The starting design was a helical minibinder of 90 residues, modeled against the actin-binding protein profilin. All structures and binding outcomes here were computed, and none was measured in an experiment.

Target sequence: MAGWNAYIDNLMADGTCQDAAIVGYKDSPSVWAAVPGKSFANITAAEVGVLVGKDRSSFFVNGLTLGGQKCSVIRDSLLVDGEYTMDLRTKSTGGAPTYNITVTMTAKTLVLLMGKEGIHGGMINKKCYEMATHLRRSQY

Starting binder: LEELLKIMSPEEFFKVVAILMNSKKYKKKYKKFLKKYSKIIEIAYELFVQNDGDFEKAFEQWVKQFPEKDKIKAMKQLKKIKKEIEKALQ

Modelled complex:
Amino acid sequence: MAGWNAYIDNLMADGTCQDAAIVGYKDSPSVWAAVPGKSFANITAAEVGVLVGKDRSSFFVNGLTLGGQKCSVIRDSLLVDGEYTMDLRTKSTGGAPTYNITVTMTAKTLVLLMGKEGIHGGMINKKCYEMATHLRRSQY
Amino acid sequence: LEELLKIMSPEEFFKVVAILMNSKKYKKKYKKFLKKYSKIIEIAYELFVQNDGDFEKAFEQWVKQFPEKDKIKAMKQLKKIKKEIEKALQ
Repeated sequence: MAGWNAYIDNLMADGTCQDAAIVGYKDSPSVWAAVPGKSFANITAAEVGVLVGKDRSSFFVNGLTLGGQKCSVIRDSLLVDGEYTMDLRTKSTGGAPTYNITVTMTAKTLVLLMGKEGIHGGMINKKCYEMATHLRRSQY
Repeated sequence: LEELLKIMSPEEFFKVVAILMNSKKYKKKYKKFLKKYSKIIEIAYELFVQNDGDFEKAFEQWVKQFPEKDKIKAMKQLKKIKKEIEKALQ
């Protein structure tokens, strides 16, 4: 999956984001590319299953994890045709900063993006959505 | 404000609001509640999204809206809904 690292570099290029990943969600889910040493590199098949699963309600109450990073779900349109986005916020422990996350879905992948401290969720959503649109136009 | 916090924390409140606004299943189940309190709940969710999921900031803004009595009534019914949803998800 070495070619997929170029897409991670693109997502990270403007300095607004701290983590990014492209994840295959079909059959045997796996991380195709991610920022090394950050949470998204550790996304598991079980975590992918929660994101793409039919149960679209439990994670609003229970939250979910991404590479072990606990998150609350703000809005879910991940499986909605024409939208394909999900917005989340990391959960804080001990007063640490929290960060916005967007997950987008393409025909073959999930694109995940986490903003730096102070970066608004709308900006992260737009960046993630635009990458997903690019991948869909490339049949991915 | 203190009266509202006795009912639910900001986190508990917005979690239930979010599931009601995002889930077709629970929107249908609680249709009468949502019709009765539509503006109170819709504005709560709009503020939650506008504040990027920050429970405390969204709650601070929401408490300035609507008469206190109406918010108390909505939150008390929402607390019952929260317990029902939590049991269903066990």

The binder's second helix lay against a helical patch of profilin, with A18, I19 and N22 on target F60 and K15 on target V61. Binder I19, S23 and Y26 met target S57, while binder L89 rested on target S58 and V61. Along a neighboring strand, binder N22 and Y45 hydrogen-bonded to the backbone of target D76 and I74, respectively, and binder F48 leaned on I74. From a loop, binder D52 reached target R89, N100 and G121.

## Trial 1

A18M, F48T and G53Y together made predicted binding far weaker than at the start. Binder A18 had rested on target F60 and binder F48 on target I74, with G53 close by. The variant could not be placed reliably, so its new contacts were unknown.

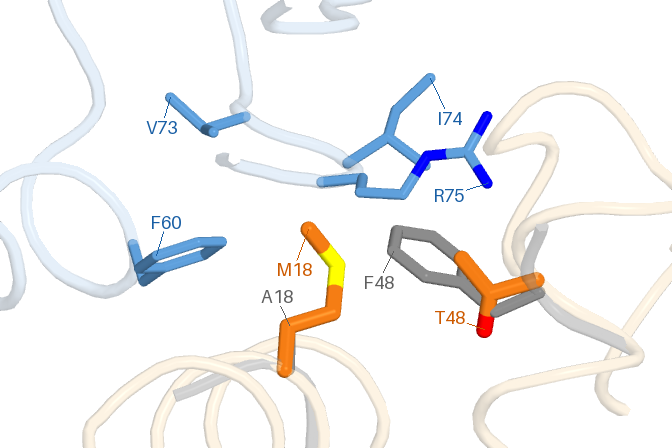
A18M and F48T laid onto the earlier pose, with old side chains gray, new ones orange and target F60, V73, I74 and R75 blue. Throughout, dashed lines are the polar contacts of just the one model drawn; some don't hold up in repeat predictions, and the text doesn't count them.

## Trial 2

With I19L, in the second helix, predicted affinity rose sharply, and this variant became the running best. Leucine touched target S57 and F60 just as isoleucine had, so its different branching may simply have fitted better. Elsewhere, binder D52 gained a backbone hydrogen bond to target N100 and binder F55 met target S72, while binder K15 and S23 lost their hydrogen bonds.

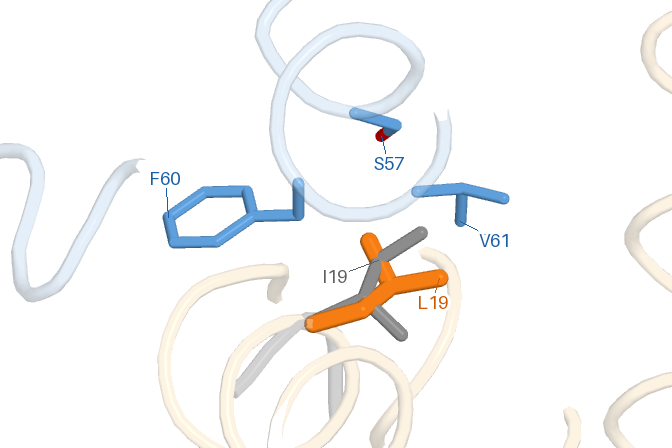
I19L beside target S57, F60 and V61.

## Trial 3

Combining K15N, D52E and L89F greatly reduced predicted binding. Binder N15 gained contacts with target F60 and V61, and binder F89 spread onto target S57 and S58. E52 kept the loop's hydrogen bonds but no longer nestled against target N100. Its extra length may have hurt, although the contacts did not clearly explain so large a loss.

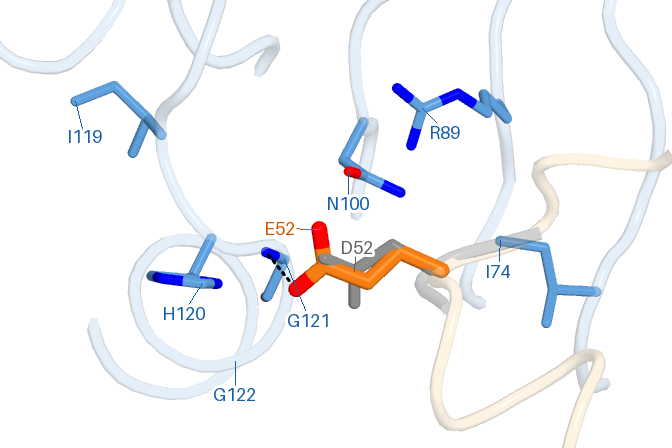
D52E among target R89, N100, H120 and G121.

## Trial 4

The substitutions A18F, Y45F and V49F left predicted affinity far lower, with no dependable pose. Y45F removed the hydroxyl available to bond with the backbone of target I74, while the others added bulk near target F60 and R75. Either kind of change could have been responsible.

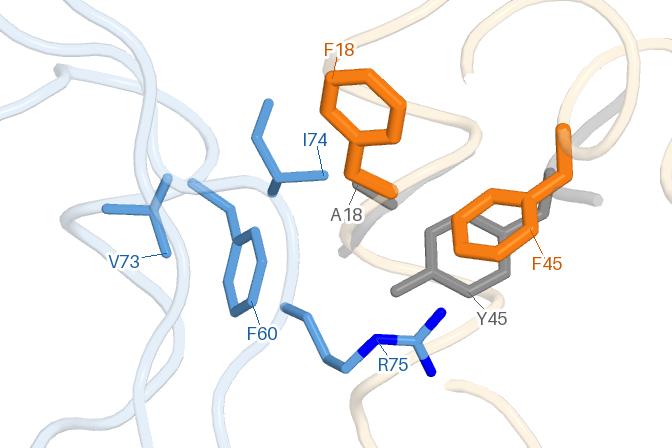
A18F and Y45F near target F60, V73, I74 and R75.

## Trial 5

Predicted binding was much weaker with E11D, N22Q and L89N. The shorter D11 lost the salt bridge to target K91, and polar N89 gave up leucine's hydrophobic contact with target V61. Binder Q22 preserved asparagine's interactions, which made it a less likely cause.

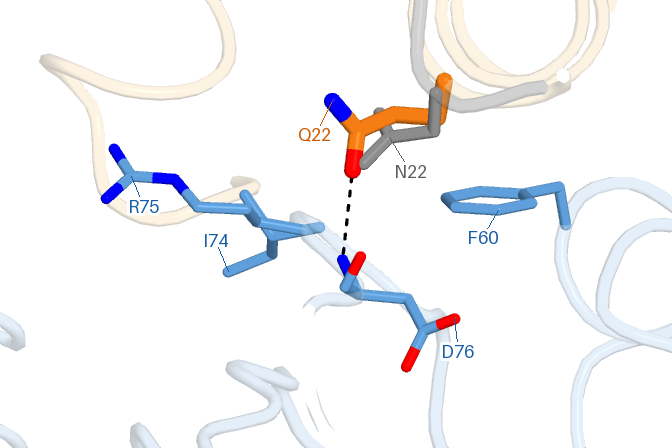
N22Q beside target F60, R75 and D76.

## Trial 6

After A18Y, V49Q and G53V, predicted affinity fell steeply. All three enlarged binder residues lying near target F60 or I74. Crowding was a plausible reason, but no trustworthy pose emerged to show it.

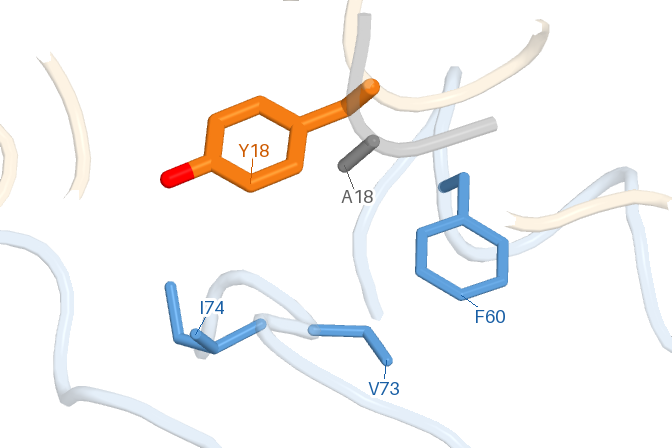
A18Y near target F60, V73 and I74.

## Trial 7

N22D, S23H and D52Q reduced predicted binding severely, and the binder's placement became uncertain. N22D replaced an amide that had bonded to the backbone of target D76 with an acid unable to donate a hydrogen bond. D52Q lengthened and neutralized the residue seated against target N100 and H120. Their effects could not be separated.

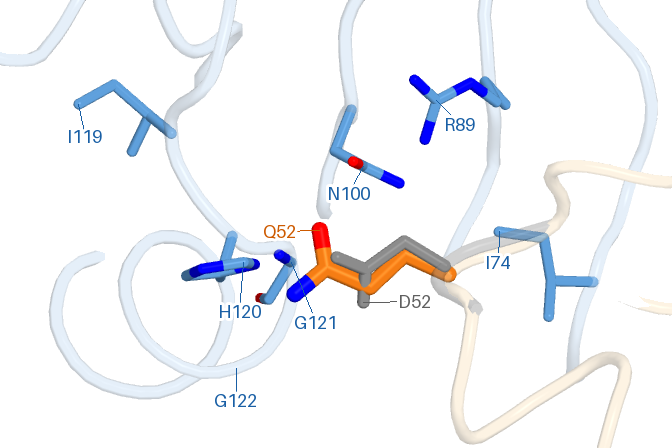
D52Q laid onto the earlier pose, near target R89, N100, H120 and G121.

## Trial 8

E11Q alone made predicted binding far weaker. Glutamine is about the size of glutamate but uncharged, and the salt bridge from the second helix to target K91 disappeared, as did binder F55's contact with target S72. Together with E11D, this suggested that the position needed both charge and reach.

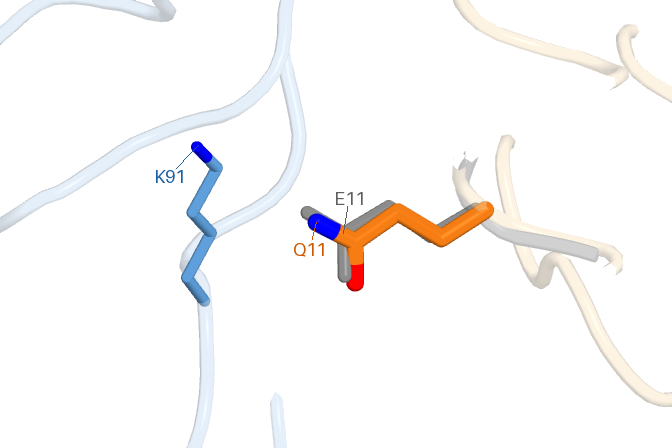
E11Q with target K91.

## Trial 9

K15N, K82Y and I85V improved predicted binding and joined I19L in the running best. N15 removed a positive charge near target K91, possibly easing repulsion, though it had also been part of the weaker variant in trial 3. In the last helix, Y82 and V85 only grazed target V61. Binder S23 regained its hydrogen bond to target S57, while binder F55 drew back from target S72. No single substitution could be credited.

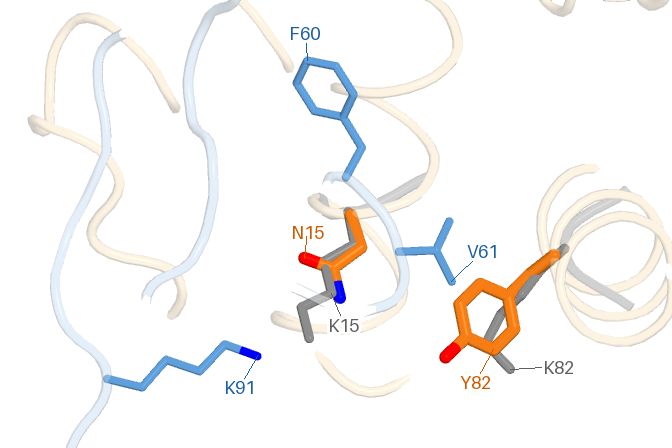
K15N and K82Y near target F60, V61 and K91.

## Trial 10

With G53Y by itself, predicted affinity fell far below that of the running best. This loop glycine had skimmed target I74 and R89, and the variant had no reliable pose. The loop probably lacked room for a ring, or needed a backbone shape that glycine adopts easily.

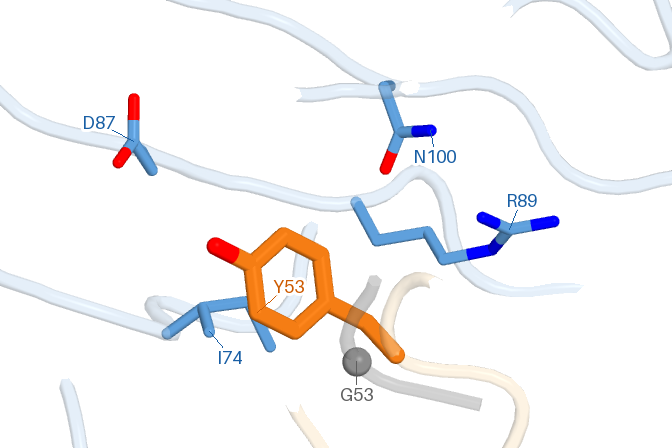
G53Y near target I74, D87, R89 and N100.

## Trial 11

E86K left predicted binding essentially unchanged and was not kept. Where glutamate had made no lasting contact, lysine reached from the last helix to touch target V61 and hydrogen-bond to target N62. These additions brought no evident benefit.

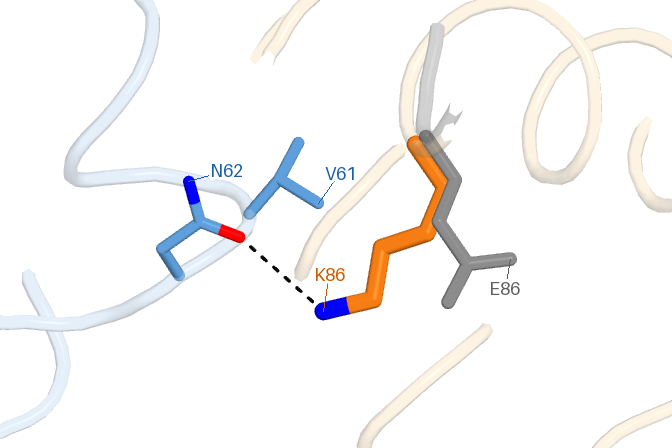
E86K beside target V61 and N62.

## Trial 12

A18F, D52L and Y82W gave much lower predicted affinity. The binder shifted, with F18 extending to target I74 and W82 lying on target V61. Nonpolar L52 lost the loop's hydrogen bonds to target R89, N100 and G121, a loss that the added hydrophobic contact apparently could not offset.

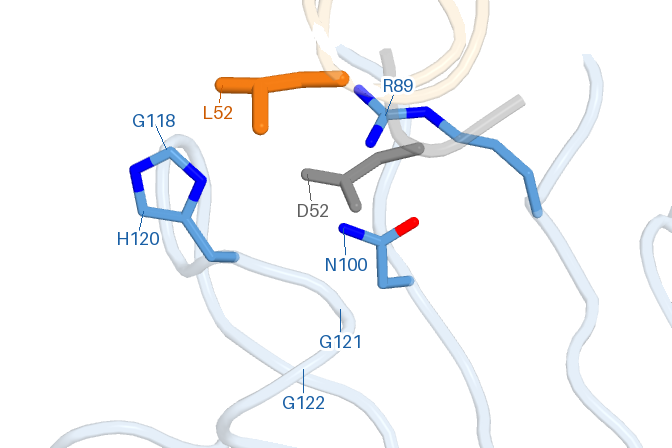
D52L among target R89, N100, H120 and G121.

## Trial 13

Predicted affinity held about level with N22Q, E86K and Q90N, so the running best stood. Binder Q22 added a contact with target R75, and binder K86 again reached target V61 and N62. The binder's terminal residue stayed free of the target.

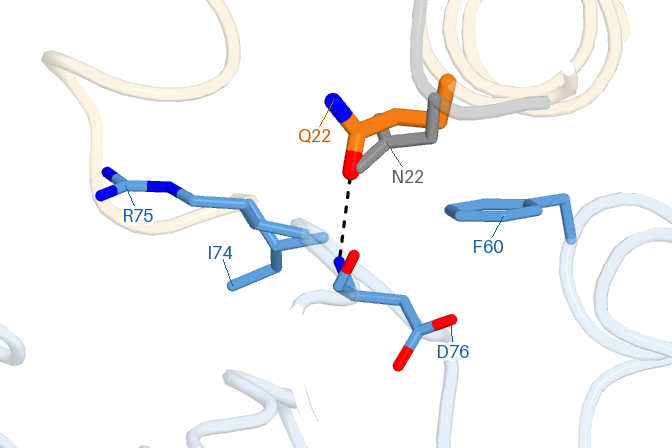
N22Q with target F60, I74, R75 and D76.

## Trial 14

K69E, K71L and Q90N strongly reduced predicted binding. Binder positions 69 and 71 had no persistent target contact before or after, and N90 gained a hydrogen bond to target N62. The contacts did not account for the result.

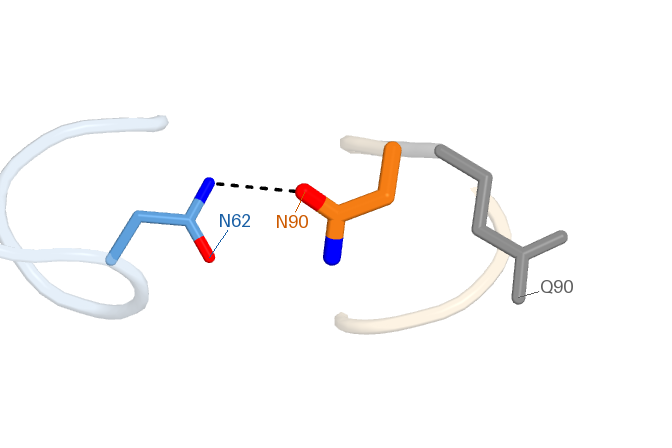
Q90N beside target N62.

## Trial 15

The variant carrying N22V, F48Y and F55H had far weaker predicted binding. Valine still touched target F60 but could not hydrogen-bond to the backbone of target D76. That was a plausible cause, since Y48 stayed on target I74 and H55 remained marginal at target S72, but it was not isolated.

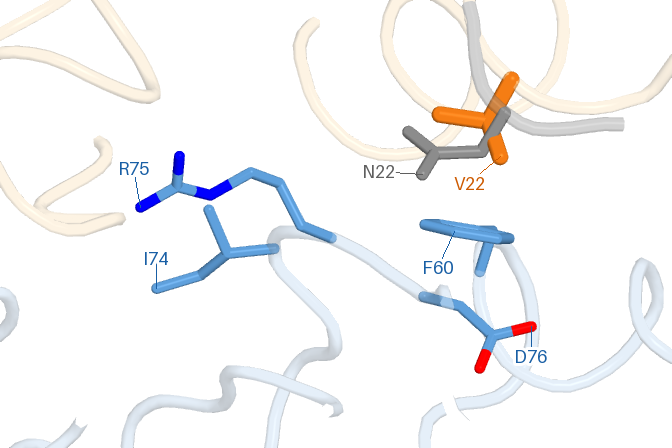
N22V near target F60, R75 and D76.

## Trial 16

On its own, N22Q left predicted binding about the same and was not adopted. The longer amide kept both the contact with target F60 and the bond to target D76, and also touched target R75. The amide seemed to matter more than its exact length.

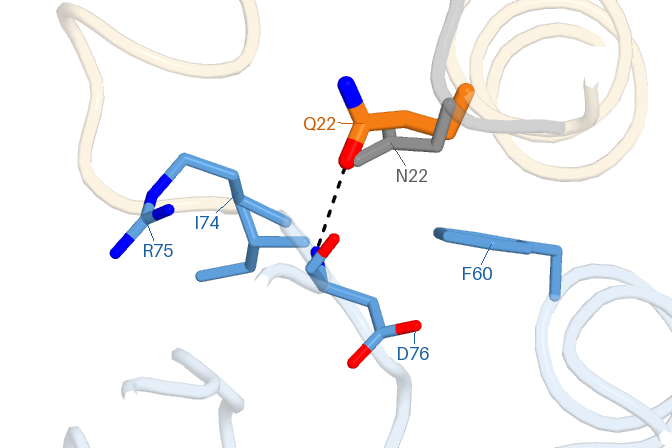
N22Q alongside target F60, I74, R75 and D76.

## Trial 17

K28R, W62L and E86K produced no appreciable change in predicted affinity, and none was carried forward. Binder positions 28 and 62 stayed out of the interface, while K86 once more met target V61 and N62.

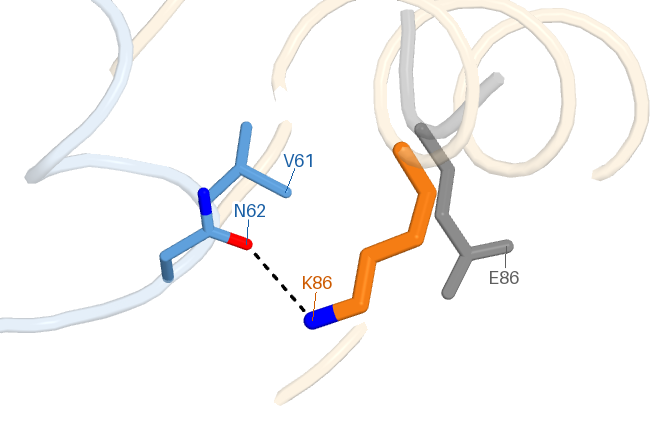
E86K with target V61 and N62.

## Trial 18

With N15S, A18Y and Y26N, predicted affinity fell heavily, and no convincing pose was found. A18Y put a large ring where alanine had met target F60, Y26N removed the ring resting on target S57, and N15S altered a glancing contact. Crowding, lost packing or both may have contributed.

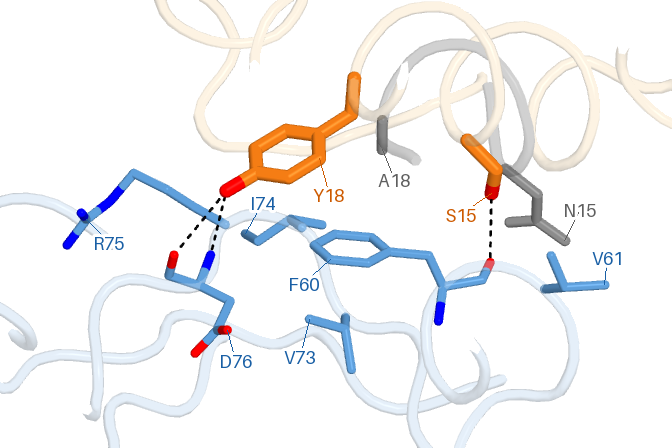
A18Y and N15S near target F60, V61 and I74.

## Trial 19

Predicted binding was practically unchanged by K28R alone, and the running best was retained. The substitution conserved a positive charge in the third helix, where neither side chain held a contact with the target.

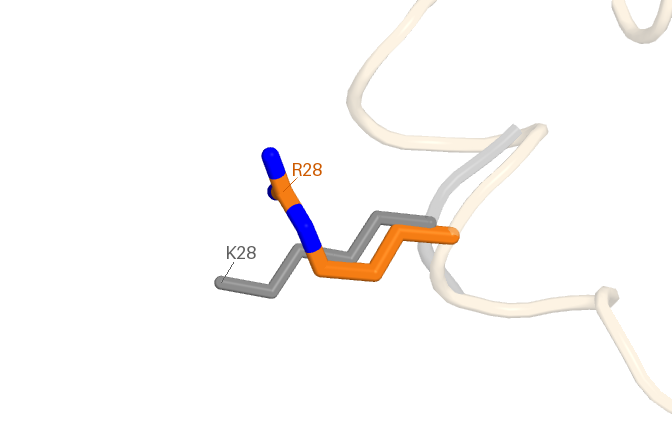
K28R, with no target residue near enough to draw.

## The final design

The best design overall came from trial 9 and carried K15N, I19L, K82Y and I85V. Its predicted binding was far stronger than that of the starting design, and its interface was modeled with confidence.

Final binder: LEELLKIMSPEEFFNVVALLMNSKKYKKKYKKFLKKYSKIIEIAYELFVQNDGDFEKAFEQWVKQFPEKDKIKAMKQLKKIYKEVEKALQ

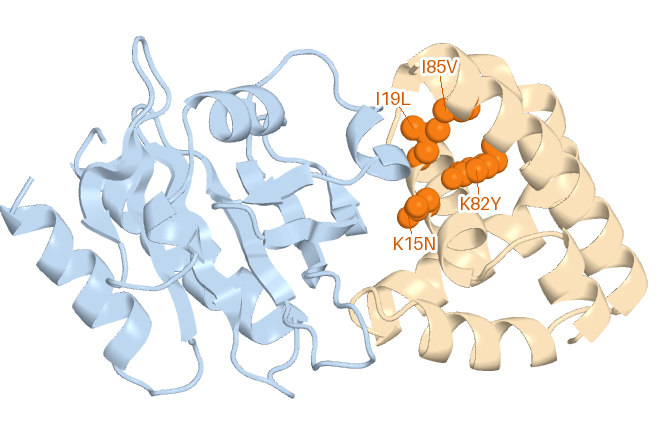
The whole final complex, with profilin pale blue, the binder pale orange and side chains that differ from the start as orange spheres.

The predictions favored a close hydrophobic fit around target S57 and F60, with leucine rather than isoleucine at binder position 19. Single substitutions also supported glutamate at binder position 11, opposite target K91, and glycine at binder position 53. An amide at binder position 22, either asparagine or glutamine, supplied the bond to the backbone of target D76.

Combined substitutions gave less certain support to a small residue at binder position 18, a neutral one at 15, and aspartate at 52 for the polar site around target R89, N100, H120 and G121. The favored interface also retained binder S23 and Y26 at target S57, binder Y45 and F48 at target I74, and binder L89 at target S58 and V61.

The changes to avoid, according to the predictions, were adding bulk at binder positions 18 or 53, breaking the salt bridge from E11, and removing the polar groups at 22 or 52. Extra contacts with target N62 gave no predicted advantage.